# Mutating a minibinder against a Methylobacterium phasin

The target was a phasin domain-containing protein from Methylobacterium, possibly a single domain of it.

Target sequence: MTFQPFDKIPAFDKIPAFDKSGFDSAMKSVSLVARTNQTVGTEMADFTKQSFEHGTATMKKLSEAKTPQSAMEIQAEFMKASYERMVAQAKLVGGLYAELAKEIGKPLEGLTKIKLPATN

Starting binder sequence: EITEAIRAINKILKSLAKLLEVVVKYIRRVRRRLKKAKKKGGSGSKREARELEEELRDLEQLEAALEAVMEQQEIQKAFVTIMARIPRAQ

Backbone model:
Amino acid sequence: MTFQPFDKIPAFDKIPAFDKSGFDSAMKSVSLVARTNQTVGTEMADFTKQSFEHGTATMKKLSEAKTPQSAMEIQAEFMKASYERMVAQAKLVGGLYAELAKEIGKPLEGLTKIKLPATN
Amino acid sequence: EITEAIRAINKILKSLAKLLEVVVKYIRRVRRRLKKAKKKGGSGSKREARELEEELRDLEQLEAALEAVMEQQEIQKAFVTIMARIPRAQ
């Protein structure tokens, strides 16, 4: 039941206002954003942990390197792997936000109808 | 790739800003109605004021939630932007 307690409002104010349906759509949009950011946060935490482990493993390899050439090869491999991991992470995060952008558009269509209310 | 992620985030921020604008306008409308109901002072106006206060409370929670997620979204945009600037090592 939409805002029935507001029947004292003039009858022409039955033109769409920010009612319970609009409120629920807005809360859904907030929930979608919050959930997506929580997922991104979890993925970024995992990425950070993996990056730390990768860096730590690389430092150990460097400490065991016996020649400048071996150290250079270890560094080159680290930089290549790090770049590939960053590209993969950006793609993952970008996909999550692309899906969110698509899902947010649906609730906004209902709210666009609300943006044409009568004057006060 | 990375440019597409930033574009998606900008689209999300635009959508949230439009939603926040609508919520803020409606909050102002409810506040005006609440002020009128309190000024009248009749017993029927007292019930109307209570109902408007409940609605206002819900809308203010929604406004705060929208502001919080928009702020978080700006932080995520900054992080993604930094990731896009990582140079290739040669």
């Amino acid at each position: 039941m939409t805002f029935q307690p507001f029947d004292k409002i003039p009858a022409f104010d039955k033109i769409p206002a920010f009612d319970k349906s609009g409120f629920d759509s807005a809360m859904k949009s907030v929930s979608l954003v919050a959930r997506t950011n929580q997922t991104v946060g979890t993925e970024m935490a995992d990425f950070t942990k993996q990056s730390f482990e990768h860096g730590t493993a690389t430092m150990k390899k460097l400490s065991e390197a016996k020649t400048p050439q071996s150290a250079m090869e270890i560094q080159a491999e680290f930089m290549k792997a790090s770049y590939e991991r960053m590209v993969a992470q950006a793609k993952l995060v970008g996909g999550l936000y692309a899906e969110l952008a698509k899902e947010i558009g649906k609730p906004l269509e209902g709210l666009t109808k609300i943006k044409l209310p009568a004057t006060n | 790739e990375i440019t597409e992620a930033i574009r998606a985030i900008n689209k999300i921020l635009k959508s949230l800003a439009k939603l926040l604008e609508v919520v803020v306008k409606y909050i102002r409308r409810v506040r005006r109605r609440l002020k009128k109901a309190k000024k009248k002072g009749g017993s029927g106006s007292k019930r109307e004021a209570r109902e408007l206060e409940e609605e206002l409370r819900d809308l203010e929670q929604l406004e705060a939630a929208l502001e919080a997620v928009m702020e978080q979204q700006e932080i995520q945009k900054a992080f993604v932007t930094i990731m896009a600037r990582i140079p290739r090592a040669q």

All structures and effects described here were predicted, and none rests on a binding measurement.

## Along the first helix and its neighbor

The first variant carried tyrosine in place of Glu1 and glutamine in place of Arg33. The pair was predicted to benefit binding and was carried forward, giving a new parent sequence. At the binder's N-terminus, Tyr1 packed against target Lys91, where glutamate had found no steady partner. In the first helix, Gln33 rested on target Ile15, whereas arginine had only grazed the target. The binder also shifted, so neither mutation could be credited alone.

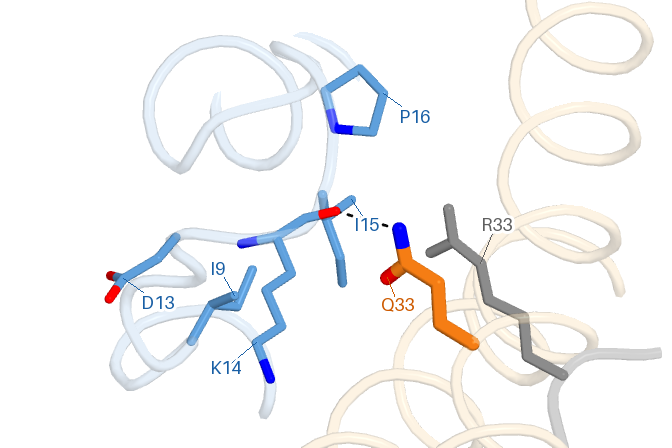
Glutamine in place of Arg33 near target Ile9, Asp13 and Ile15, with the old side chain gray, the new one orange and target residues blue. Each close-up shows one of several predicted models, with close polar atoms joined by dashes; the text goes by what most predictions agree on, which may be fewer bonds.

With threonine in place of Lys40 and glutamate in place of Leu59, the binder was expected to bind more weakly, and the parent was kept. Position 40 had no steady contact either way. Leu59, in the second helix, had packed on target Phe18, but glutamate hardly reached it in the shifted pose. A charged group was probably a poor partner for that ring.

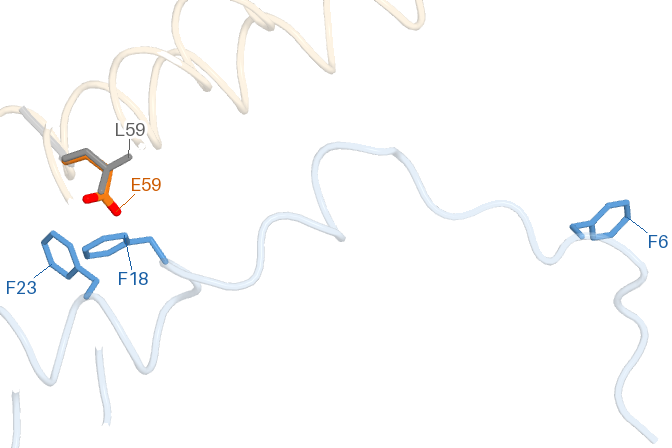
Glutamate in place of Leu59, with target Phe6, Phe18 and Phe23.

Leucine in place of Ser15 improved predicted recognition and entered the parent sequence. Serine had met only target Leu108, while leucine also reached target Ile104. This lone mutation suggested that the hydrophobic face of that target helix rewarded a larger nonpolar partner.

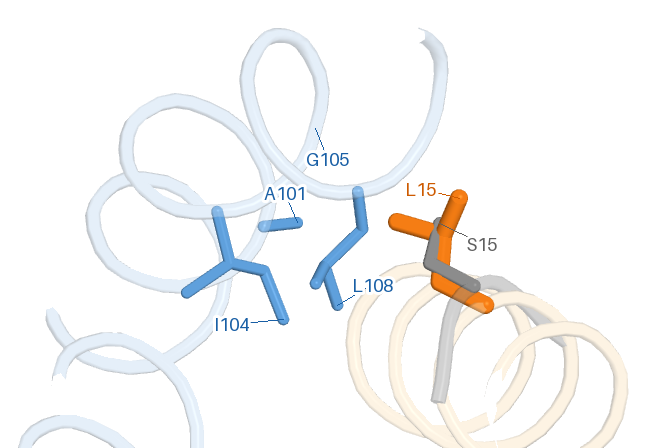
Leucine in place of Ser15, beside target Ile104 and Leu108.

Valine in place of Ala5, with tyrosine in place of Leu16, was predicted to be highly detrimental to binding and was discarded. Val5 settled on target Gly94. Tyr16 kept leucine's contact with target Val33, added target Ile104 and Leu108, and hydrogen-bonded to target Ser29. Although binder Leu66 lost target Val30, the contacts did not explain so large a decline. Crowding by the bigger side chains was one possibility.

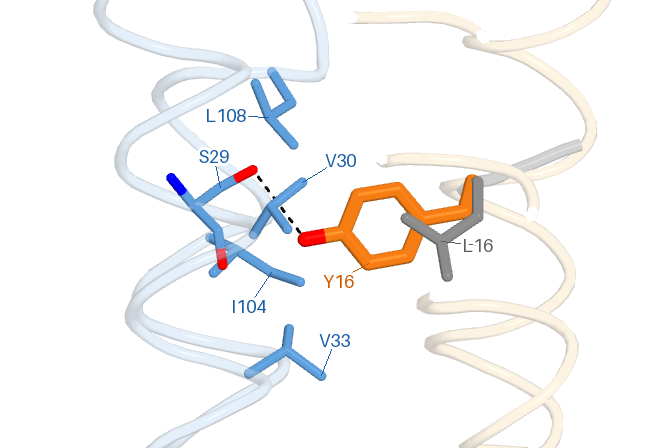
Tyrosine in place of Leu16, among target Ser29, Val33, Ile104 and Leu108.

## The second helix and the two ends of the interface

Given leucine in place of Gln73 and asparagine in place of Gln76, the binder was modelled as binding more strongly, and both mutations joined the parent. Leu73 exchanged a hydrogen bond to target Asn37 for packing on target Val33, Asn37 and Tyr97. The shorter Asn76 moved from target Asn37 to Val40 and hydrogen-bonded to target Tyr97. The backbone of binder Val69 also gained a hydrogen bond to target Asn37. Together, the pair seemed to match this partly polar surface better.

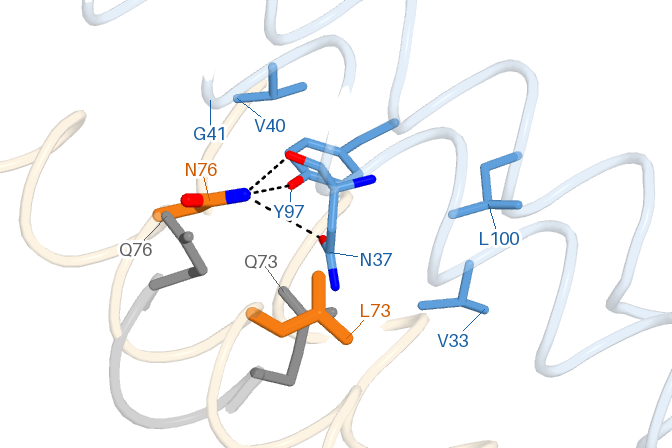
Leucine in place of Gln73 and asparagine in place of Gln76, with target Val33, Asn37, Val40 and Tyr97.

Leucine in place of Tyr26 and glycine in place of Gln72 left predicted recognition about the same, so the parent stood. Leu26 still covered target Phe18, trading target Ala17 for Ile15, while Gly72 gave up most of the contact with target Asn37. Neither original side chain appeared essential.

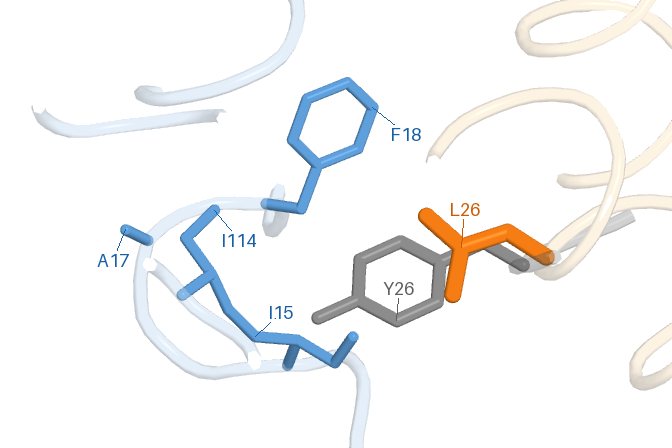
Leucine in place of Tyr26, near target Ile15, Ala17 and Phe18.

Leucine in place of Met83 was likely neutral for binding in the prediction and was not adopted. Near the end of the second helix, methionine had touched target Met44, Phe47, Gln89 and Ala90, whereas leucine packed only on target Met86. A different nonpolar contact apparently sufficed.

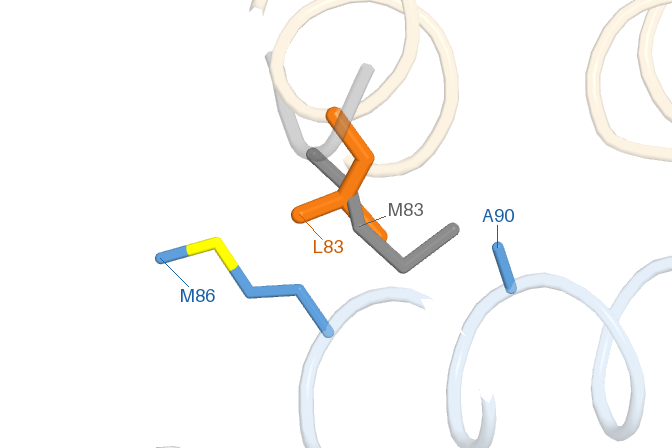
Leucine in place of Met83 near target Met86 and Ala90, with the old binder laid onto the new pose.

## Around target Phe18 and the central helices

Another variant combined isoleucine in place of Val23, serine in place of Tyr26, valine in place of Glu55 and tyrosine in place of Gln72. It was expected to bind far more weakly and was dropped. In the parent, Val23 and Tyr26 had packed on target Phe18, Glu55 had brushed it, and Gln72 had lain against target Asn37. The variant had no reliable pose, so the cause could not be located.

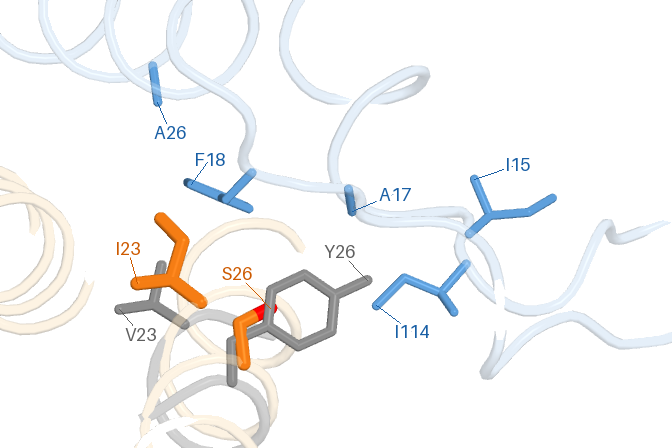
Serine in place of Tyr26 and isoleucine in place of Val23 near target Phe18, with the variant laid onto the parent's pose.

With glutamine in place of Tyr1, leucine in place of Val23, histidine in place of Arg29 and methionine in place of Val69, predicted recognition deteriorated, and the parent remained. Gln1 lost target Lys91, and Leu23 lost target Phe18. His29 packed on target Ile15 and Pro117 but lacked arginine's hydrogen bond to the backbone of target Asp13. Met69 additionally reached target Phe6, yet its backbone no longer bonded to target Asn37. As the pose moved, binder Ala8 and Ile12 also left target Tyr97, so several losses may have contributed.

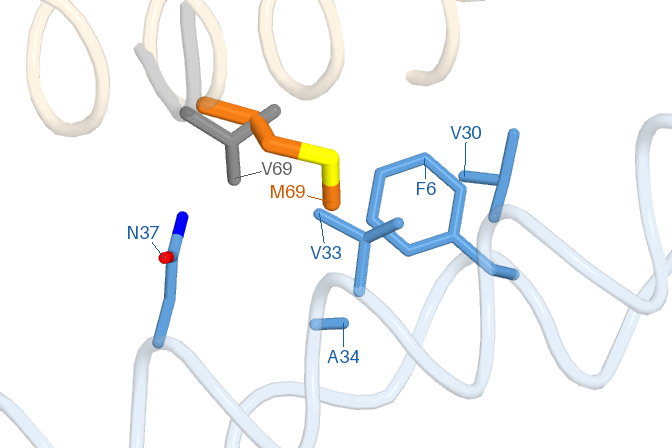
Methionine in place of Val69 among target Phe6, Val30, Val33, Ala34 and Asn37, with the old binder laid onto the new pose.

Phenylalanine in place of Leu19 was predicted to be detrimental to binding and was set aside. The ring retained target Phe18 and Ala26 and exchanged target Thr112 for Leu108 and Leu111. Contacts alone did not account for the result, though the site may have suited leucine's smaller, more flexible shape.

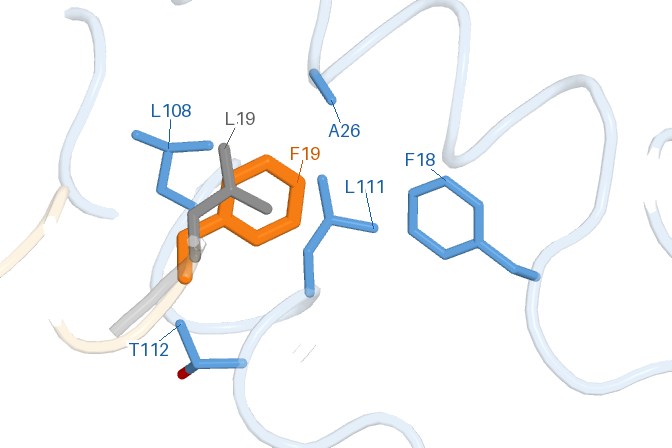
Phenylalanine in place of Leu19 among target Phe18, Ala26, Leu108, Leu111 and Thr112, with the old binder laid onto the new pose.

## Around target Asn37, Tyr97 and Phe23

A variant bore glutamate in place of Tyr1, serine in place of Lys11, glycine in place of Asp58 and methionine in place of Asn76. It was modelled as a weaker binder and was not retained. Glu1 and Ser11 made no steady contacts, and Gly58 largely released target Phe23. Met76 could not reproduce asparagine's hydrogen bond to target Tyr97, and the backbone bond from binder Val69 to target Asn37 vanished as the pose shifted. Losing these polar links was a plausible cause, although no variant isolated it.

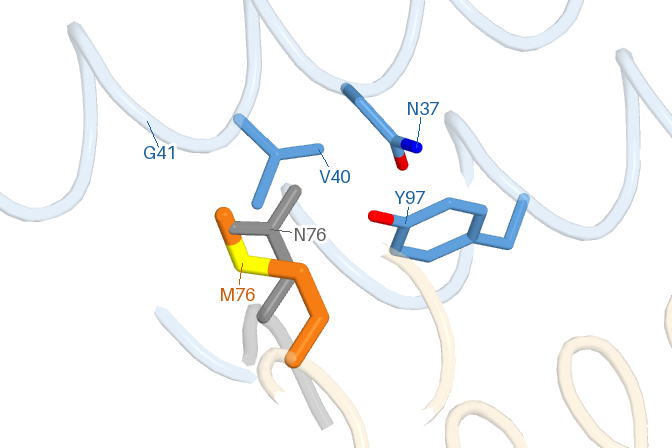
Methionine in place of Asn76, with target Asn37, Val40, Gly41 and Tyr97.

With glutamate in place of Asp58 and histidine in place of Leu73, predicted recognition deteriorated sharply, and the parent was kept. Glu58 only skimmed target Phe23, on which aspartate had packed. His73 stayed on target Tyr97 and hydrogen-bonded to target Asn37, as the original glutamine had, but lost target Val33. The pose changed, taking binder Leu19, Val23 and Leu62 off target Phe18. One hydrogen bond seemed poor compensation for so much nonpolar packing.

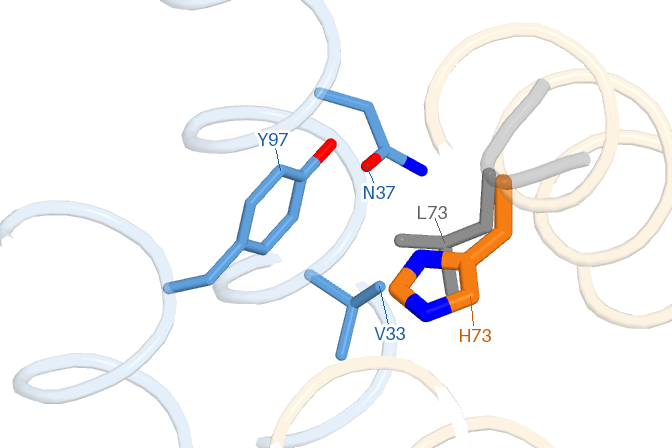
Histidine in place of Leu73, with target Val33, Asn37 and Tyr97.

## The edges of the interface

Glutamate in place of Tyr1, with arginine in place of Glu55, was predicted to be neutral for binding and was not taken up. Here Glu1 did pack on target Lys91, as tyrosine had, while Arg55 lost only a marginal contact with target Phe18. The N-terminus thus appeared not to need an aromatic ring.

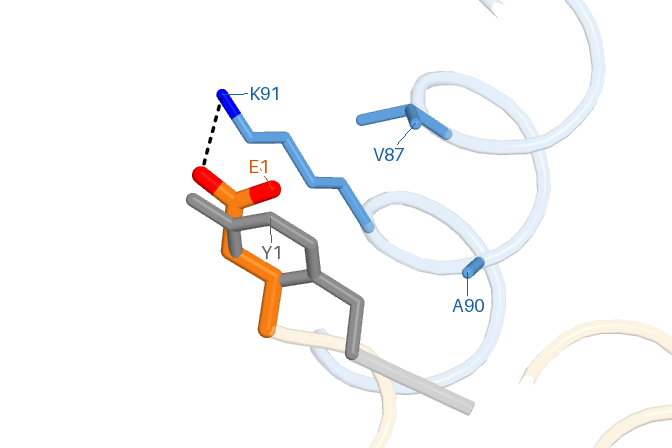
Glutamate in place of Tyr1, near target Val87, Ala90 and Lys91.

With aspartate in place of Tyr26 and isoleucine in place of Val80, the binder was expected to bind about as strongly as before, and the parent was unchanged. Asp26 kept only faint contact with the target loop around Phe18, while the longer Ile80 packed on target Met44 and Val93, which valine had scarcely reached. Either both effects were small or they cancelled.

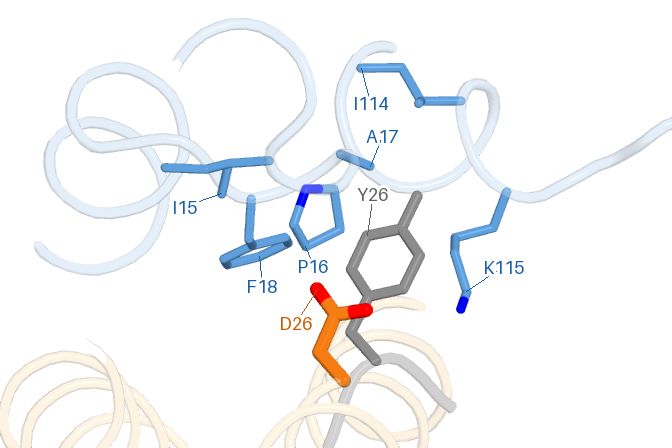
Aspartate in place of Tyr26, beside target Pro16, Ala17, Phe18 and Lys115.

## The Tyr97 face and the patch near target Met86

One variant had proline in place of Ile9, leucine in place of Ile12, arginine in place of Glu48 and histidine in place of Gln61. Predicted recognition improved, and it became the parent sequence. Pro9 still packed on target Tyr97, and Leu12 preserved the contacts with target Tyr97, Leu100, Ala101 and Ile104. Arg48 hydrogen-bonded to the backbone of target Asp13, where glutamate had made no steady contact, and His61 firmed up a glancing contact with target Met27. These additions may have helped, but so might the accompanying shift in pose. Proline usually disrupts helices, and its own contribution remained unknown.

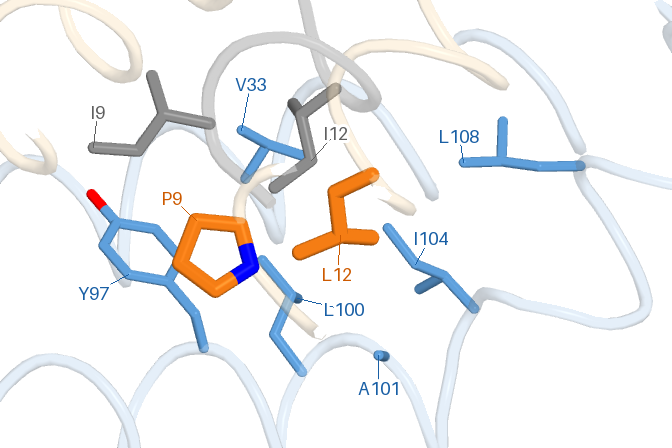
Leucine in place of Ile12 and proline in place of Ile9, with target Tyr97, Leu100, Ala101 and Ile104.

Tryptophan in place of Tyr1, glutamine in place of Leu12, tyrosine in place of Gln33 and leucine in place of Phe79 were together predicted to be highly detrimental to binding, and were rejected. No trustworthy pose emerged. In the parent, Tyr1 had grazed target Lys91 and Gln33 had met target Ile15, but Leu12 and Phe79 had each covered a broad, largely nonpolar patch. Making the former polar and the latter smaller were the likeliest causes, though neither was tested alone.

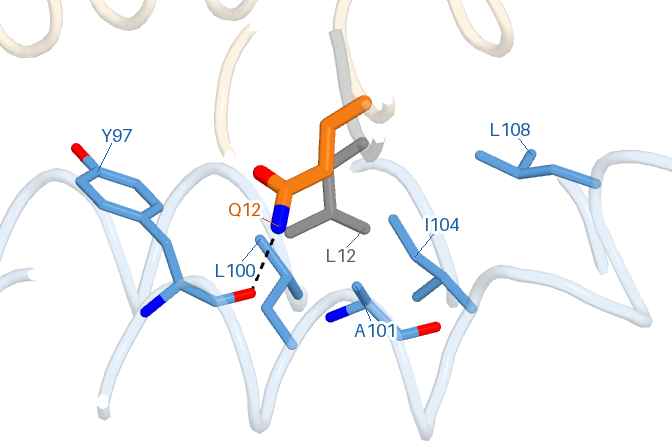
Glutamine in place of Leu12, with target Tyr97, Leu100, Ala101 and Ile104.

Leucine in place of Met83, tried in the updated parent, left the binder modelled as binding about as strongly as before, and it was not adopted. Leucine kept target Met86 and Ala90, lost target Val87 and gained target Met44, Phe47 and Gln89. Binder Phe79 lost those last two as the pose shifted, suggesting that the neighbors merely redistributed the same surface.

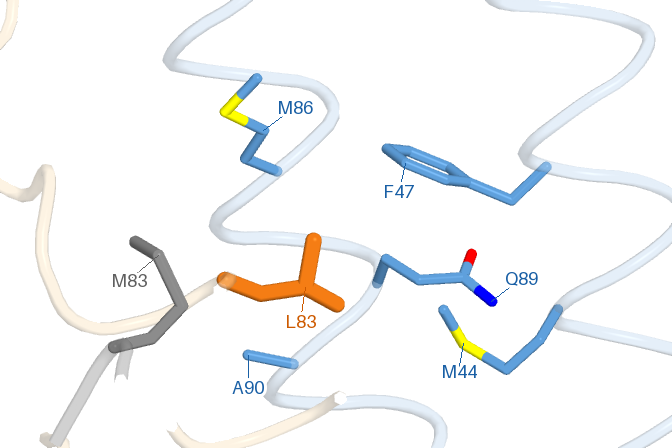
Leucine in place of Met83 among target Met44, Phe47, Met86, Gln89 and Ala90, with the old binder laid onto the new pose.

## What this target wants from a binder

The best design had a confidently modelled interface and was predicted to bind far better than the starting binder. It carried Tyr1, Pro9, Leu12, Leu15, Gln33, Arg48, His61, Leu73 and Asn76.

Final binder sequence: YITEAIRAPNKLLKLLAKLLEVVVKYIRRVRRQLKKAKKKGGSGSKRRARELEEELRDLEHLEAALEAVMEQLEINKAFVTIMARIPRAQ

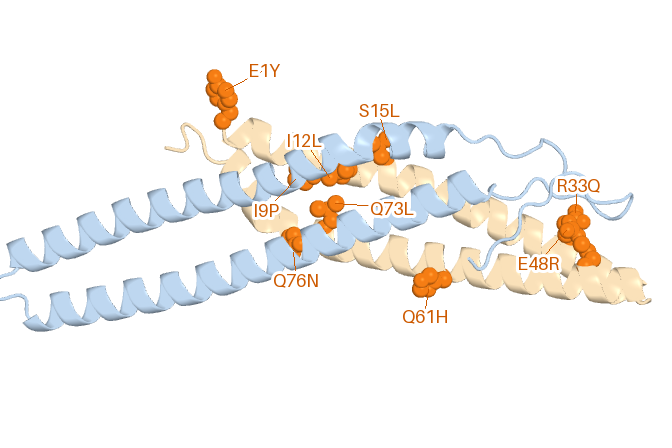
The final complex, with the target pale blue, the binder pale orange and side chains that differ from the start as orange spheres.

The predictions favor two helices presenting a long nonpolar face. On the binder's first helix, this means aliphatic side chains at positions 12, 15 and 16, against target Tyr97, Leu100, Ile104, Leu108 and Val33, and leucine over phenylalanine at 19. On the second helix, they favor leucines at 59 and 62 against target Phe18, valine at 69 against target Val30 and Val33, and leucine at 73 against target Tyr97. Phe79, with methionine or leucine at 83, covers the patch around target Met44, Met86 and Ala90.

The favored polar contacts are few: binder Asn76 to target Tyr97, the backbone of binder Val69 to target Asn37, and binder Arg48 to the backbone of target Asp13. Binder positions 1, 26 and 72 each tolerated some substitution.

The predictions argue against aromatic bulk at binder positions 16 and 19, polar or charged side chains at 12, 59 and 73, and loss of the hydrogen-bonding group at 76. Of these warnings, only the one for position 19 rests on a single mutation tested alone.